# Recognizing a basic and nonpolar surface on Crl

A protein surface that mixes positive charge with exposed hydrocarbon poses a double problem: a binder must cover the nonpolar groups without stranding the charges away from water or a partner. The sigma factor-binding protein Crl of Plesiomonas shigelloides presents such a site, formed mainly by two helices and an adjoining loop.

Target sequence: MLVLGQPRSKLIRKLTALGPYLRESQCLEQQFFFDCLAVCANPRLPTEKREFWGWWLELQADADRQALTYQYRFGFYDKNGDWLEKPLPDKTIADEVHNTLRVFYPRLRQLLHSLEIELQPAPGVCGIDLNTAA

The binder is an antibody Fv, with heavy (HC) and light (LC) chains each numbered sequentially.

Starting design: VH: QVQLKESGPGLVAPSQSLSITCTVSGFSLTEYSVNWIRQPPGKGLEWLGMILPSGSTEYNSALKSRLSITKDNSKSQVFLKMNSLQTDDTARYYCARQGDFFKPNYSLDYWGQGTLVTVSA VL: DIQMTQTTSSLSASLGDRVTISCRASHDINNFVNWYQQKPDGTLKLLIYYTSKLQSGVPSRFSGSGSGTDYSLTISNLEQEDVATYFCQQSLNVLTTFGGGTKLEIK

Folding the sequences together gives this model.
């Protein structure tokens, strides 16, 4: 199975090495899903009850552009792991959540460029400037 | 307290295989990646590869055909195997923990003391 | 591959001096530079990560700076215990690479 000229299993392995964010069980043949549990909402809770502010990011193959296009959202993961798209609650949490994505993005882009794959925003993506250093 | 310690054979003949064990304490191999680095005498540091919490591995592309990294999470041990040794594989071999994945600095925050491996007839 | 170059292989300075060790990357590495100290006995410690962030337990006389392809480690107020070899590392790539090292000696 090839994705933009790369064996899919190789691409999965490489994407996994970028950090703990790839969710292999949520990936499709031509689509790769990441999430980040960036800030624990209440670290005093037992591990199984903890909730997190964070993000998800999805890559979709676009063979015409020889690119993976990205889309992402910021929000909240509840104790069951379920996503809620919520505004980040304050500047401190927002800065920390945004910084995790800003640090992840250059590594993702560098990896994909080394495989001759472009990384481009999906149509309509609007968010933070991912080219600003964290 | 976080510690890593390498245990290896010391002296190995050319064309044979190297096996080194990294025993870790103070952290879980299910939460942190471990990297292997070597340093030939009087030379710099060369990254060999890593094993992630998932058990997935990455290797230095120049050495990939000769390297195997495995682990046993329950024994807190990481294993390096290198085949087809030559005299220029003589080096001090280190294992090191990769810093917090969740705070993406990708640094090597704790190192073992290293073990010298000499490849000589 | 991303190459890291430390053009100064050896450096000699006096106690109390301020010393700057340079490191250059072959490509822009987006501040993914870490600095390590190797003592004469071979032990290695992380000093600075992500260009300028001080590792826990490292004295504040160590600092890092830079951007793009040019990075540096600065040691202020040199002490005898700072006799070591200092390595930079790029961690932008999973295939991480190190500079050749700069050996620091005290006169």
């Amino acid at each position: 199975m090839l994705v933009l000229g790369q064996p899919r299993s190789k691409l999965i392995r490489k994407l996994t090495a970028l950090g703990p964010y790839l969710r292999e069980s949520q990936c499709l043949e031509q689509q790769f899903f990441f999430d980040c549990l960036a800030v624990c909402a209440n670290p005093r809770l037992p591990t199984e009850k903890r909730e997190f502010w964070g993000w998800w990011l999805e890559l979709q193959a676009d063979a015409d552009r020889q690119a993976l296009t990205y889309q992402y959202r910021f929000g909240f993961y509840d104790k069951n792991g379920d996503w809620l798209e919520k505004p980040l609650p304050d500047k401190t949490i927002a800065d920390e959540v945004h910084n995790t994505l800003r640090v992840f993005y250059p590594r993702l882009r560098q990896l994909l460029h080394s495989l001759e794959i472009e990384l481009q925003p999906a149509p309509g993506v609007c968010g933070i400037d991912l080219n600003t250093a964290a | 307290q976080v510690q890593l310690k390498e245990s290896g054979p010391g002296l190995v003949a050319p064309s044979q295989s190297l096996s080194i064990t990294c025993t870790v304490s103070g952290f879980s191999l299910t939460e942190y990646s471990v990297n292997w680095i070597r340093q030939p005498p009087g030379k710099g540091l060369e990254w060999l590869g890593m094993i992630l919490p998932s058990g997935s591995t990455e290797y230095n592309s120049a050495l990939k055909s000769r390297l195997s990294i495995t682990k046993d999470n329950s024994k807190s041990q990481v294993f390096l195997k290198m085949n087809s040794l030559q005299t220029d594989d003589t080096a001090r071999y280190y294992c090191a923990r990769q810093g917090d994945f969740f705070k993406p600095n990708y640094s090597l925050d704790y190192w073992g003391q290293g073990t010298l491996v000499t490849v000589s007839a | 591959d991303i190459q890291m170059t430390q053009t100064t292989s050896s450096l000699s300075a006096s106690l109390g001096d301020r010393v700057t060790i340079s490191c250059r990357a072959s490509h822009d590495i987006n501040n993914f530079v870490n600095w390590y100290q190797q003592k004469p006995d071979g032990t290695l410690k992380l000093l600075i990560y992500y260009t300028s962030k001080l590792q826990s337990g490292v004295p504040s006389r160590f600092s890092g700076s830079g951007s793009g392809t040019d990075y540096s480690l600065t040691i202020s107020n040199l002490e005898q215990e700072d006799v070591a070899t200092y390595f930079c590392q790029q961690s932008l790539n999973v295939l991480t690479t190190f500079g050749g090292g700069t050996k620091l000696e005290i006169k």

All structures and effects on binding described here are computed predictions, not laboratory measurements. Residues labelled HC or LC, and all mutations, belong to the antibody; other residues belong to Crl. Each step is compared with the current lead, initially the starting design.

## Step 1: LC L92V

LC Leu92, in CDR-L3, lies against Pro106, Arg107 and Gln110. With valine there, the design ranks far lower, and no reliable binding mode emerges. The shorter, β-branched side chain probably cannot span this stretch of helix.

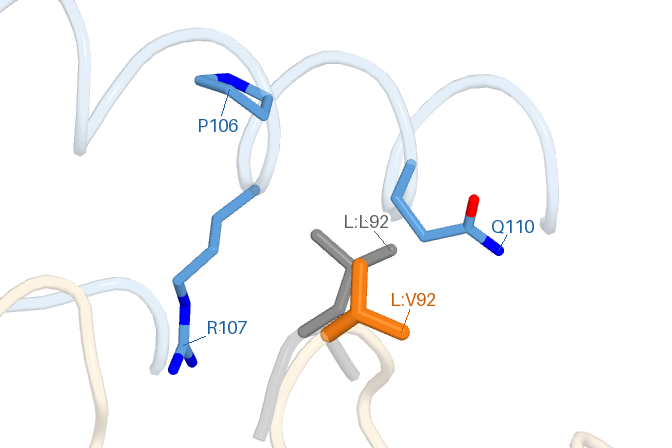
LC L92V, overlaid on the earlier pose, beside Pro106, Arg107 and Gln110, with the old side chain gray, the new one orange and target residues blue. The close-ups each come from a single predicted structure, whose polar contacts are dashed; the description keeps to bonds found in a majority of the models.

## Step 2: HC L52H, HC E58Q and LC Y50I

In CDR-H2, HC Leu52 rests on Thr16, while HC Glu58 contacts Ala17 and forms salt bridges with Arg13 and Lys14. LC Tyr50, in CDR-L2, covers Ala134. The calculation strongly disfavors the combination and cannot place the antibody with confidence. Losing the carboxylate is a plausible cause, but the mutations cannot be judged separately.

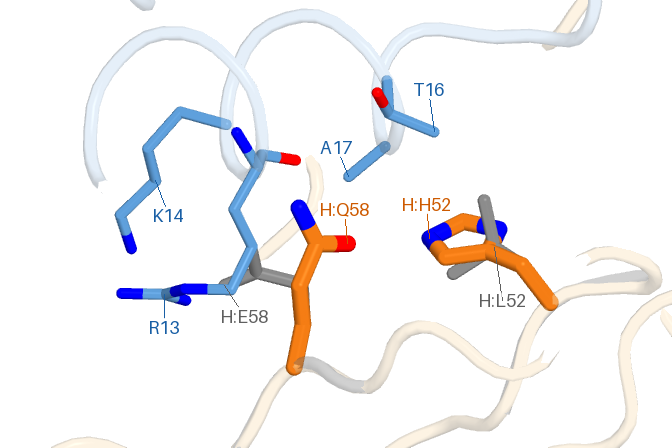
HC E58Q and HC L52H, overlaid on the earlier pose, with Arg13, Lys14, Thr16 and Ala17.

## Step 3: LC N30Y

LC Asn30, in CDR-L1, touches Pro106. The predicted effect of tyrosine is strongly negative, and the docking becomes uncertain. Aromatic rings often stack well on proline, but this one may be too bulky for the position.

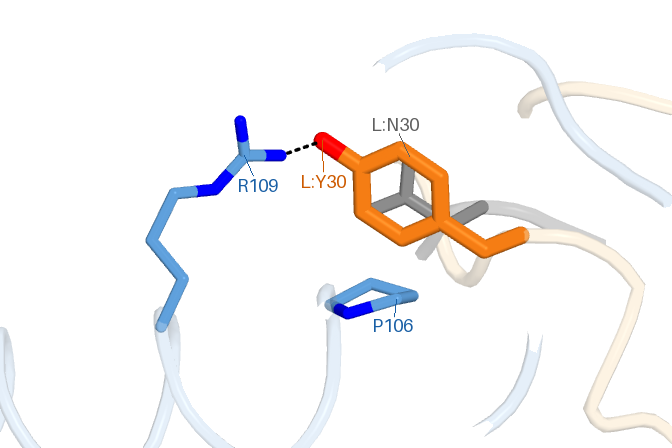
LC N30Y with Pro106 and Arg109.

## Step 4: HC S54H, HC F102L and LC F32W

HC Ser54 grazes Thr16, and HC Phe102, in CDR-H3, brushes Pro20, Tyr21 and Thr100. LC Phe32 sits against Val103, Pro106 and Arg107. This variant ranks far lower, without a dependable pose. An indole might crowd the helix where the phenyl ring fits, although the other mutations could contribute.

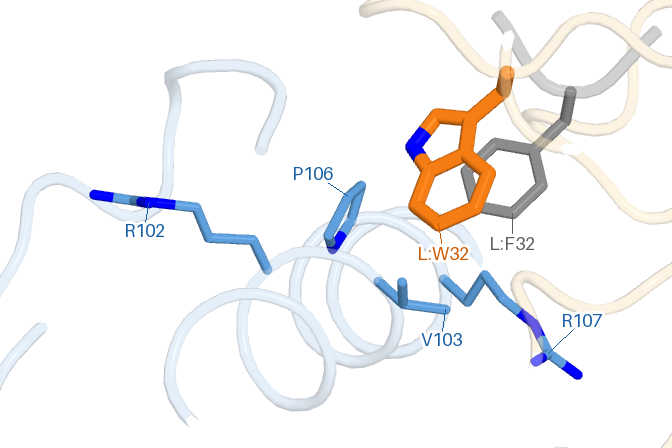
LC F32W with Arg102, Val103, Pro106 and Arg107.

## Step 5: HC P104I

HC Pro104, in CDR-H3, only skims Tyr21 and Val103. Isoleucine is strongly favored by the calculation, and this design becomes the current lead.

HC Ile104 packs against Asn99 and Val103. Contacts also form between HC Leu52 and Ala17, HC Phe101 and Tyr21, and HC Phe102 and Cys36, while HC Tyr106 loses its hydrogen bond to the Leu18 backbone. Isoleucine likely reaches surface that proline leaves uncovered, and removing the proline ring may let the loop settle differently.

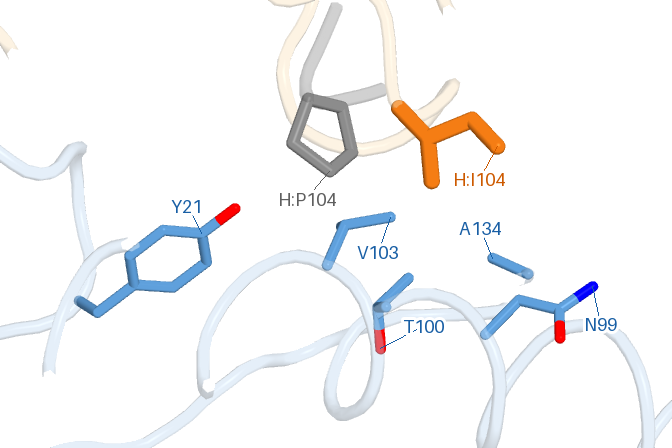
HC P104I with Tyr21, Asn99, Thr100, Val103 and Ala134.

## Step 6: HC Y106F

In the current lead, HC Tyr106 of CDR-H3 lies on Val103 and Arg107 and hydrogen-bonds to Tyr21. Phenylalanine ranks about the same and is not adopted. The ring keeps its packing, and HC Phe101 gains contact with Leu18. The hydroxyl appears dispensable, perhaps because its hydrogen bond only repays the cost of leaving water.

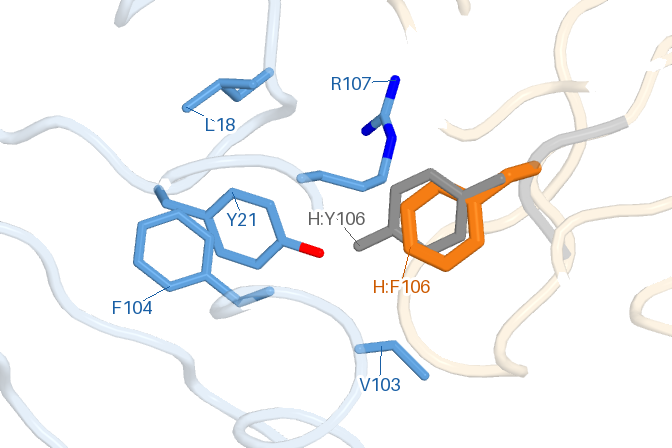
HC Y106F with Leu18, Tyr21, Val103, Phe104 and Arg107.

## Step 7: HC F102L, LC S91Y and LC V94I

HC Phe102 now contacts Pro20 and Cys36. In CDR-L3, LC Ser91 makes a backbone hydrogen bond to Arg107, and LC Val94 touches Ala17. The predicted effect is negative, so the current lead stands.

LC Tyr91 keeps the backbone bond, LC Ile94 additionally reaches Leu18 and Leu111, and LC Asn93 gains a hydrogen bond to Gln110. However, HC Leu102 only grazes Leu37, HC Leu52 leaves Ala17, and HC Phe101 leaves Gly19. Added LC bulk may displace the HC loops, though no single mutation can be blamed.

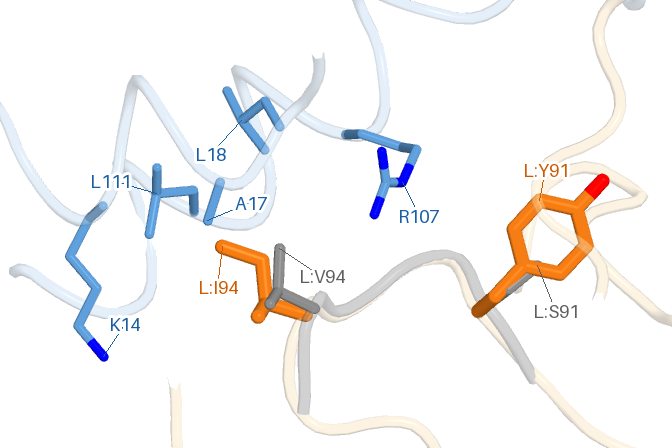
LC V94I and LC S91Y with Lys14, Ala17, Leu18, Arg107 and Leu111.

## Step 8: HC Q98V

HC Gln98, near the base of CDR-H3, has no persistent contact with Crl. With valine, the design ranks far lower. Valine makes no stable contact either, so the interface does not explain the result; glutamine may support the loop's shape.

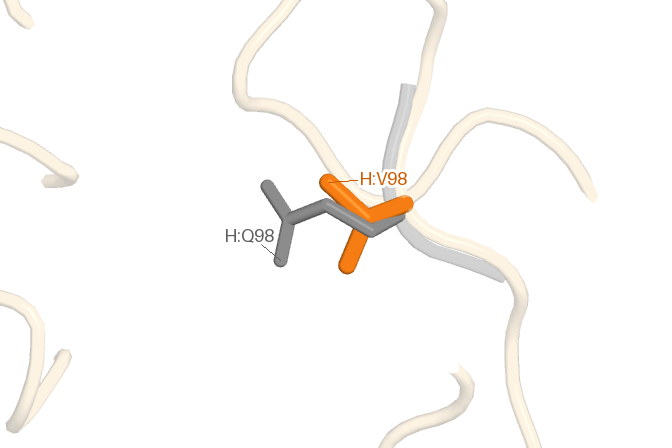
HC Q98V, with no target residue near enough to be drawn.

## Step 9: LC N30Y

Tyrosine again replaces LC Asn30 beside Pro106, now alongside HC Ile104. The calculation disfavors it. LC Tyr30 retains the proline contact, HC Phe102 reaches Tyr21, and LC Leu92 gains a backbone hydrogen bond to Arg107. These contacts do not account for the decline, but both backgrounds point to a preference for the smaller amide.

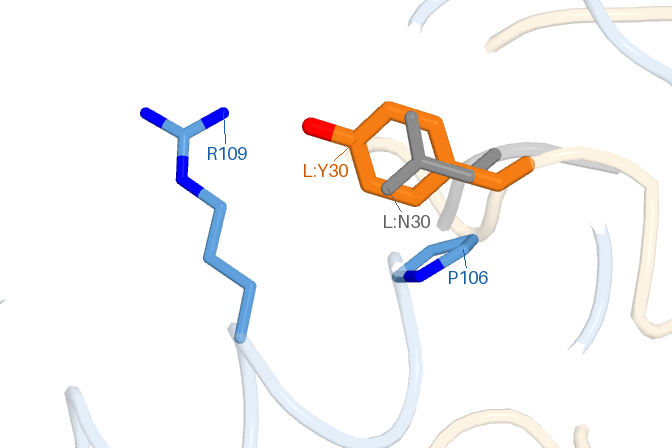
LC N30Y with Pro106 and Arg109.

## Step 10: LC Y50D

LC Tyr50 covers Val103 and Ala134 and hydrogen-bonds to the Ala134 backbone. Aspartate has a strongly negative predicted effect, leaving no trustworthy pose. It probably fails to replace the ring's packing, and its charge may be repelled by the target's C-terminal carboxylate.

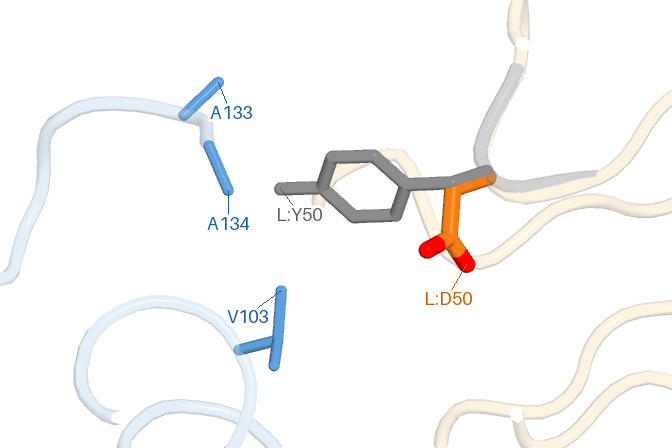
LC Y50D, overlaid on the earlier pose, with Val103, Ala133 and Ala134.

## Step 11: HC F101M

HC Phe101, in CDR-H3, lies across Gly19, Pro20 and Tyr21. The methionine variant ranks lower. It holds Gly19 and Pro20 but loses Tyr21, suggesting that a flat ring covers this loop better than a flexible chain.

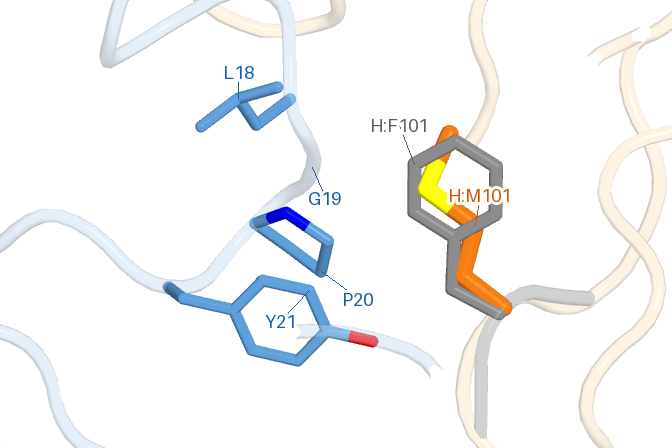
HC F101M with Leu18, Gly19, Pro20 and Tyr21.

## Step 12: HC Y106H

Histidine replaces HC Tyr106, which contacts Tyr21, Val103 and Arg107. The change is heavily disfavored by the calculation, and the complex is no longer well defined. Since phenylalanine is tolerated, the likely problem is the smaller, more polar ring rather than the missing hydroxyl.

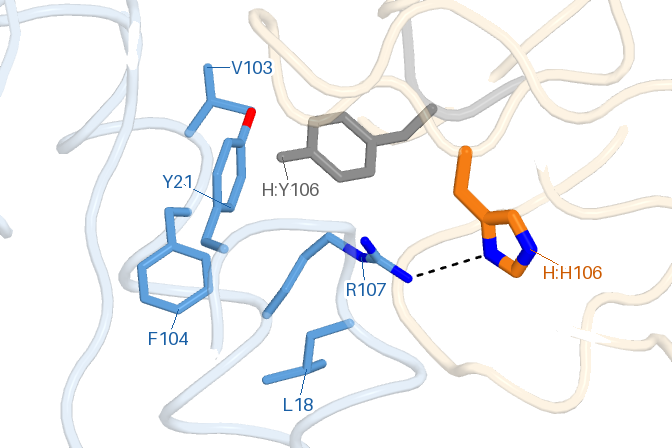
HC Y106H with Leu18, Tyr21, Val103, Phe104 and Arg107.

## Step 13: HC E58W, HC F101Y and LC V94L

HC Glu58 pairs with Arg13 and Lys14, HC Phe101 covers Gly19 through Tyr21, and LC Val94 meets Ala17. The design ranks far lower, with no convincing placement. As in step 2, the salt-bridging carboxylate is removed, but enlarging these side chains could also cause crowding.

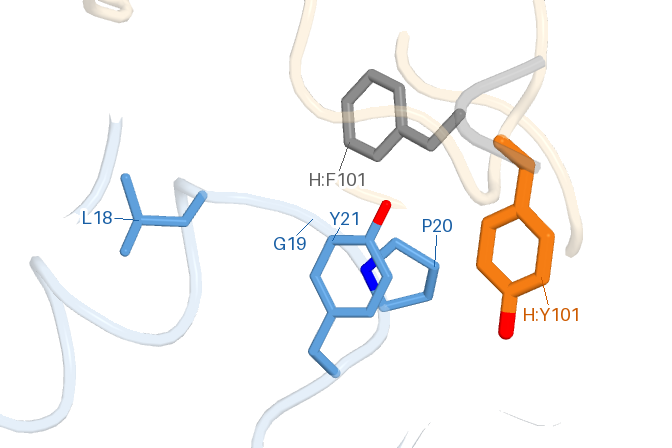
HC F101Y, overlaid on the earlier pose, with Leu18, Gly19, Pro20 and Tyr21.

## Step 14: HC M50N, HC S56D and HC Y106W

In CDR-H2, HC Met50 rests on Ala17 and HC Ser56 brushes Arg13. HC Tyr106 contacts Tyr21, Val103 and Arg107. The predicted effect is strongly negative.

HC Asn50 has no lasting contact, HC Asp56 still only grazes Arg13, and HC Trp106 packs on Leu18 and Arg107, losing Val103 and the Tyr21 hydrogen bond. HC Leu52 also leaves Thr16, HC Glu58 leaves Ala17, and HC Phe102 leaves Cys36. Together, the mutations seem to loosen HC packing.

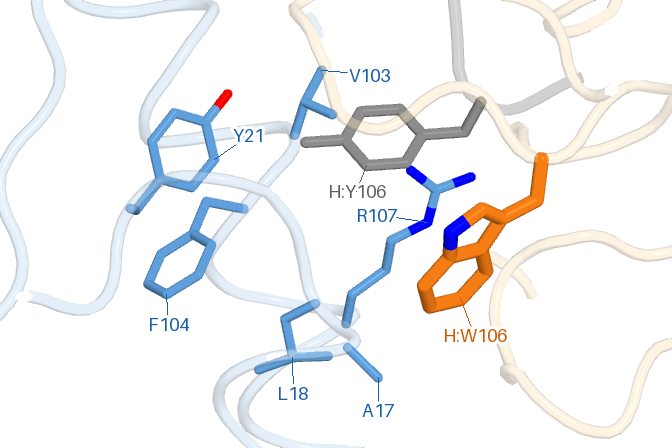
HC Y106W with Ala17, Leu18, Tyr21, Val103, Phe104 and Arg107.

## Step 15: HC F102L, HC Y106F and LC N93A

HC Phe102 touches Pro20 and Cys36, HC Tyr106 contacts Tyr21, Val103 and Arg107, and LC Asn93 skims Gln110. The combination ranks higher and becomes the current lead.

HC Phe106 keeps Val103 and Arg107. HC Leu102 lightly touches Cys36, Leu37, Ala38 and Thr100, and LC Ala93 grazes Arg107 and Gln110. HC Phe101 gains Leu18 and LC Leu92 gains a backbone hydrogen bond to Arg107, while HC Leu52 loses Ala17. Smaller side chains may ease the fit of both CDR3 loops. HC Y106F alone is neutral, and the gain cannot be assigned to any one mutation.

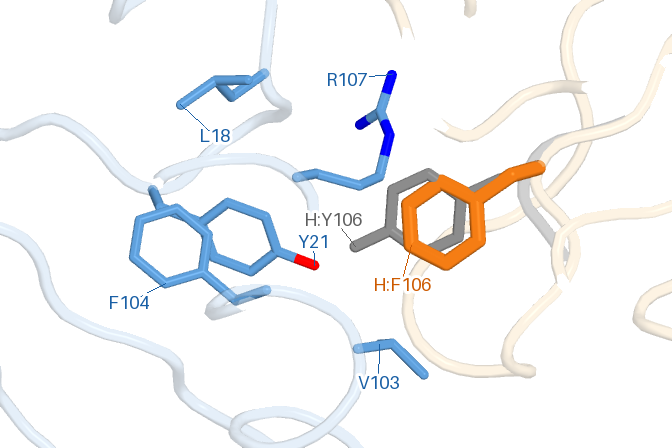
HC Y106F with Leu18, Tyr21, Val103, Phe104 and Arg107.

## The resulting design

The best design carries HC F102L, HC P104I, HC Y106F and LC N93A. It ranks far higher than the start, with a confidently predicted interface.

Final design: VH: QVQLKESGPGLVAPSQSLSITCTVSGFSLTEYSVNWIRQPPGKGLEWLGMILPSGSTEYNSALKSRLSITKDNSKSQVFLKMNSLQTDDTARYYCARQGDFLKINFSLDYWGQGTLVTVSA VL: DIQMTQTTSSLSASLGDRVTISCRASHDINNFVNWYQQKPDGTLKLLIYYTSKLQSGVPSRFSGSGSGTDYSLTISNLEQEDVATYFCQQSLAVLTTFGGGTKLEIK

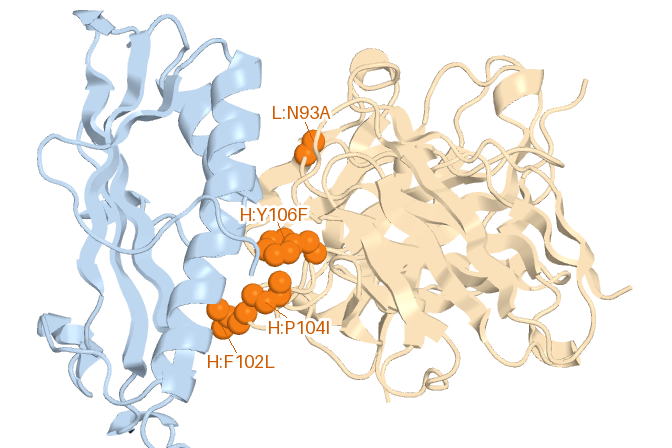
The final complex, with Crl pale blue, the antibody pale orange and side chains that differ from the start as orange spheres.

## What Crl asks of a binder

The predictions favor close nonpolar packing on the helix bearing Val103, Pro106 and Arg107: isoleucine at HC 104, phenylalanine or tyrosine at HC 106, and leucine at LC 92. LC Phe32 shares this surface, and the backbones of LC 91 and 92 hydrogen-bond to Arg107. Around it, the calculation favors phenylalanine at HC 101 near Gly19, tyrosine at LC 50 against Ala134, and asparagine at LC 30.

On the other helix, HC Glu58 pairs with Arg13 and Lys14, while HC Met50, HC Leu52 and LC Val94 cover Thr16 and Ala17. Keeping them is consistent with the predictions, although none is tested alone.

The calculation argues against shortening LC Leu92, placing tyrosine at LC 30, and exchanging packed rings for polar or flexible side chains. It also favors keeping HC Gln98, even though that residue makes no steady contact with Crl.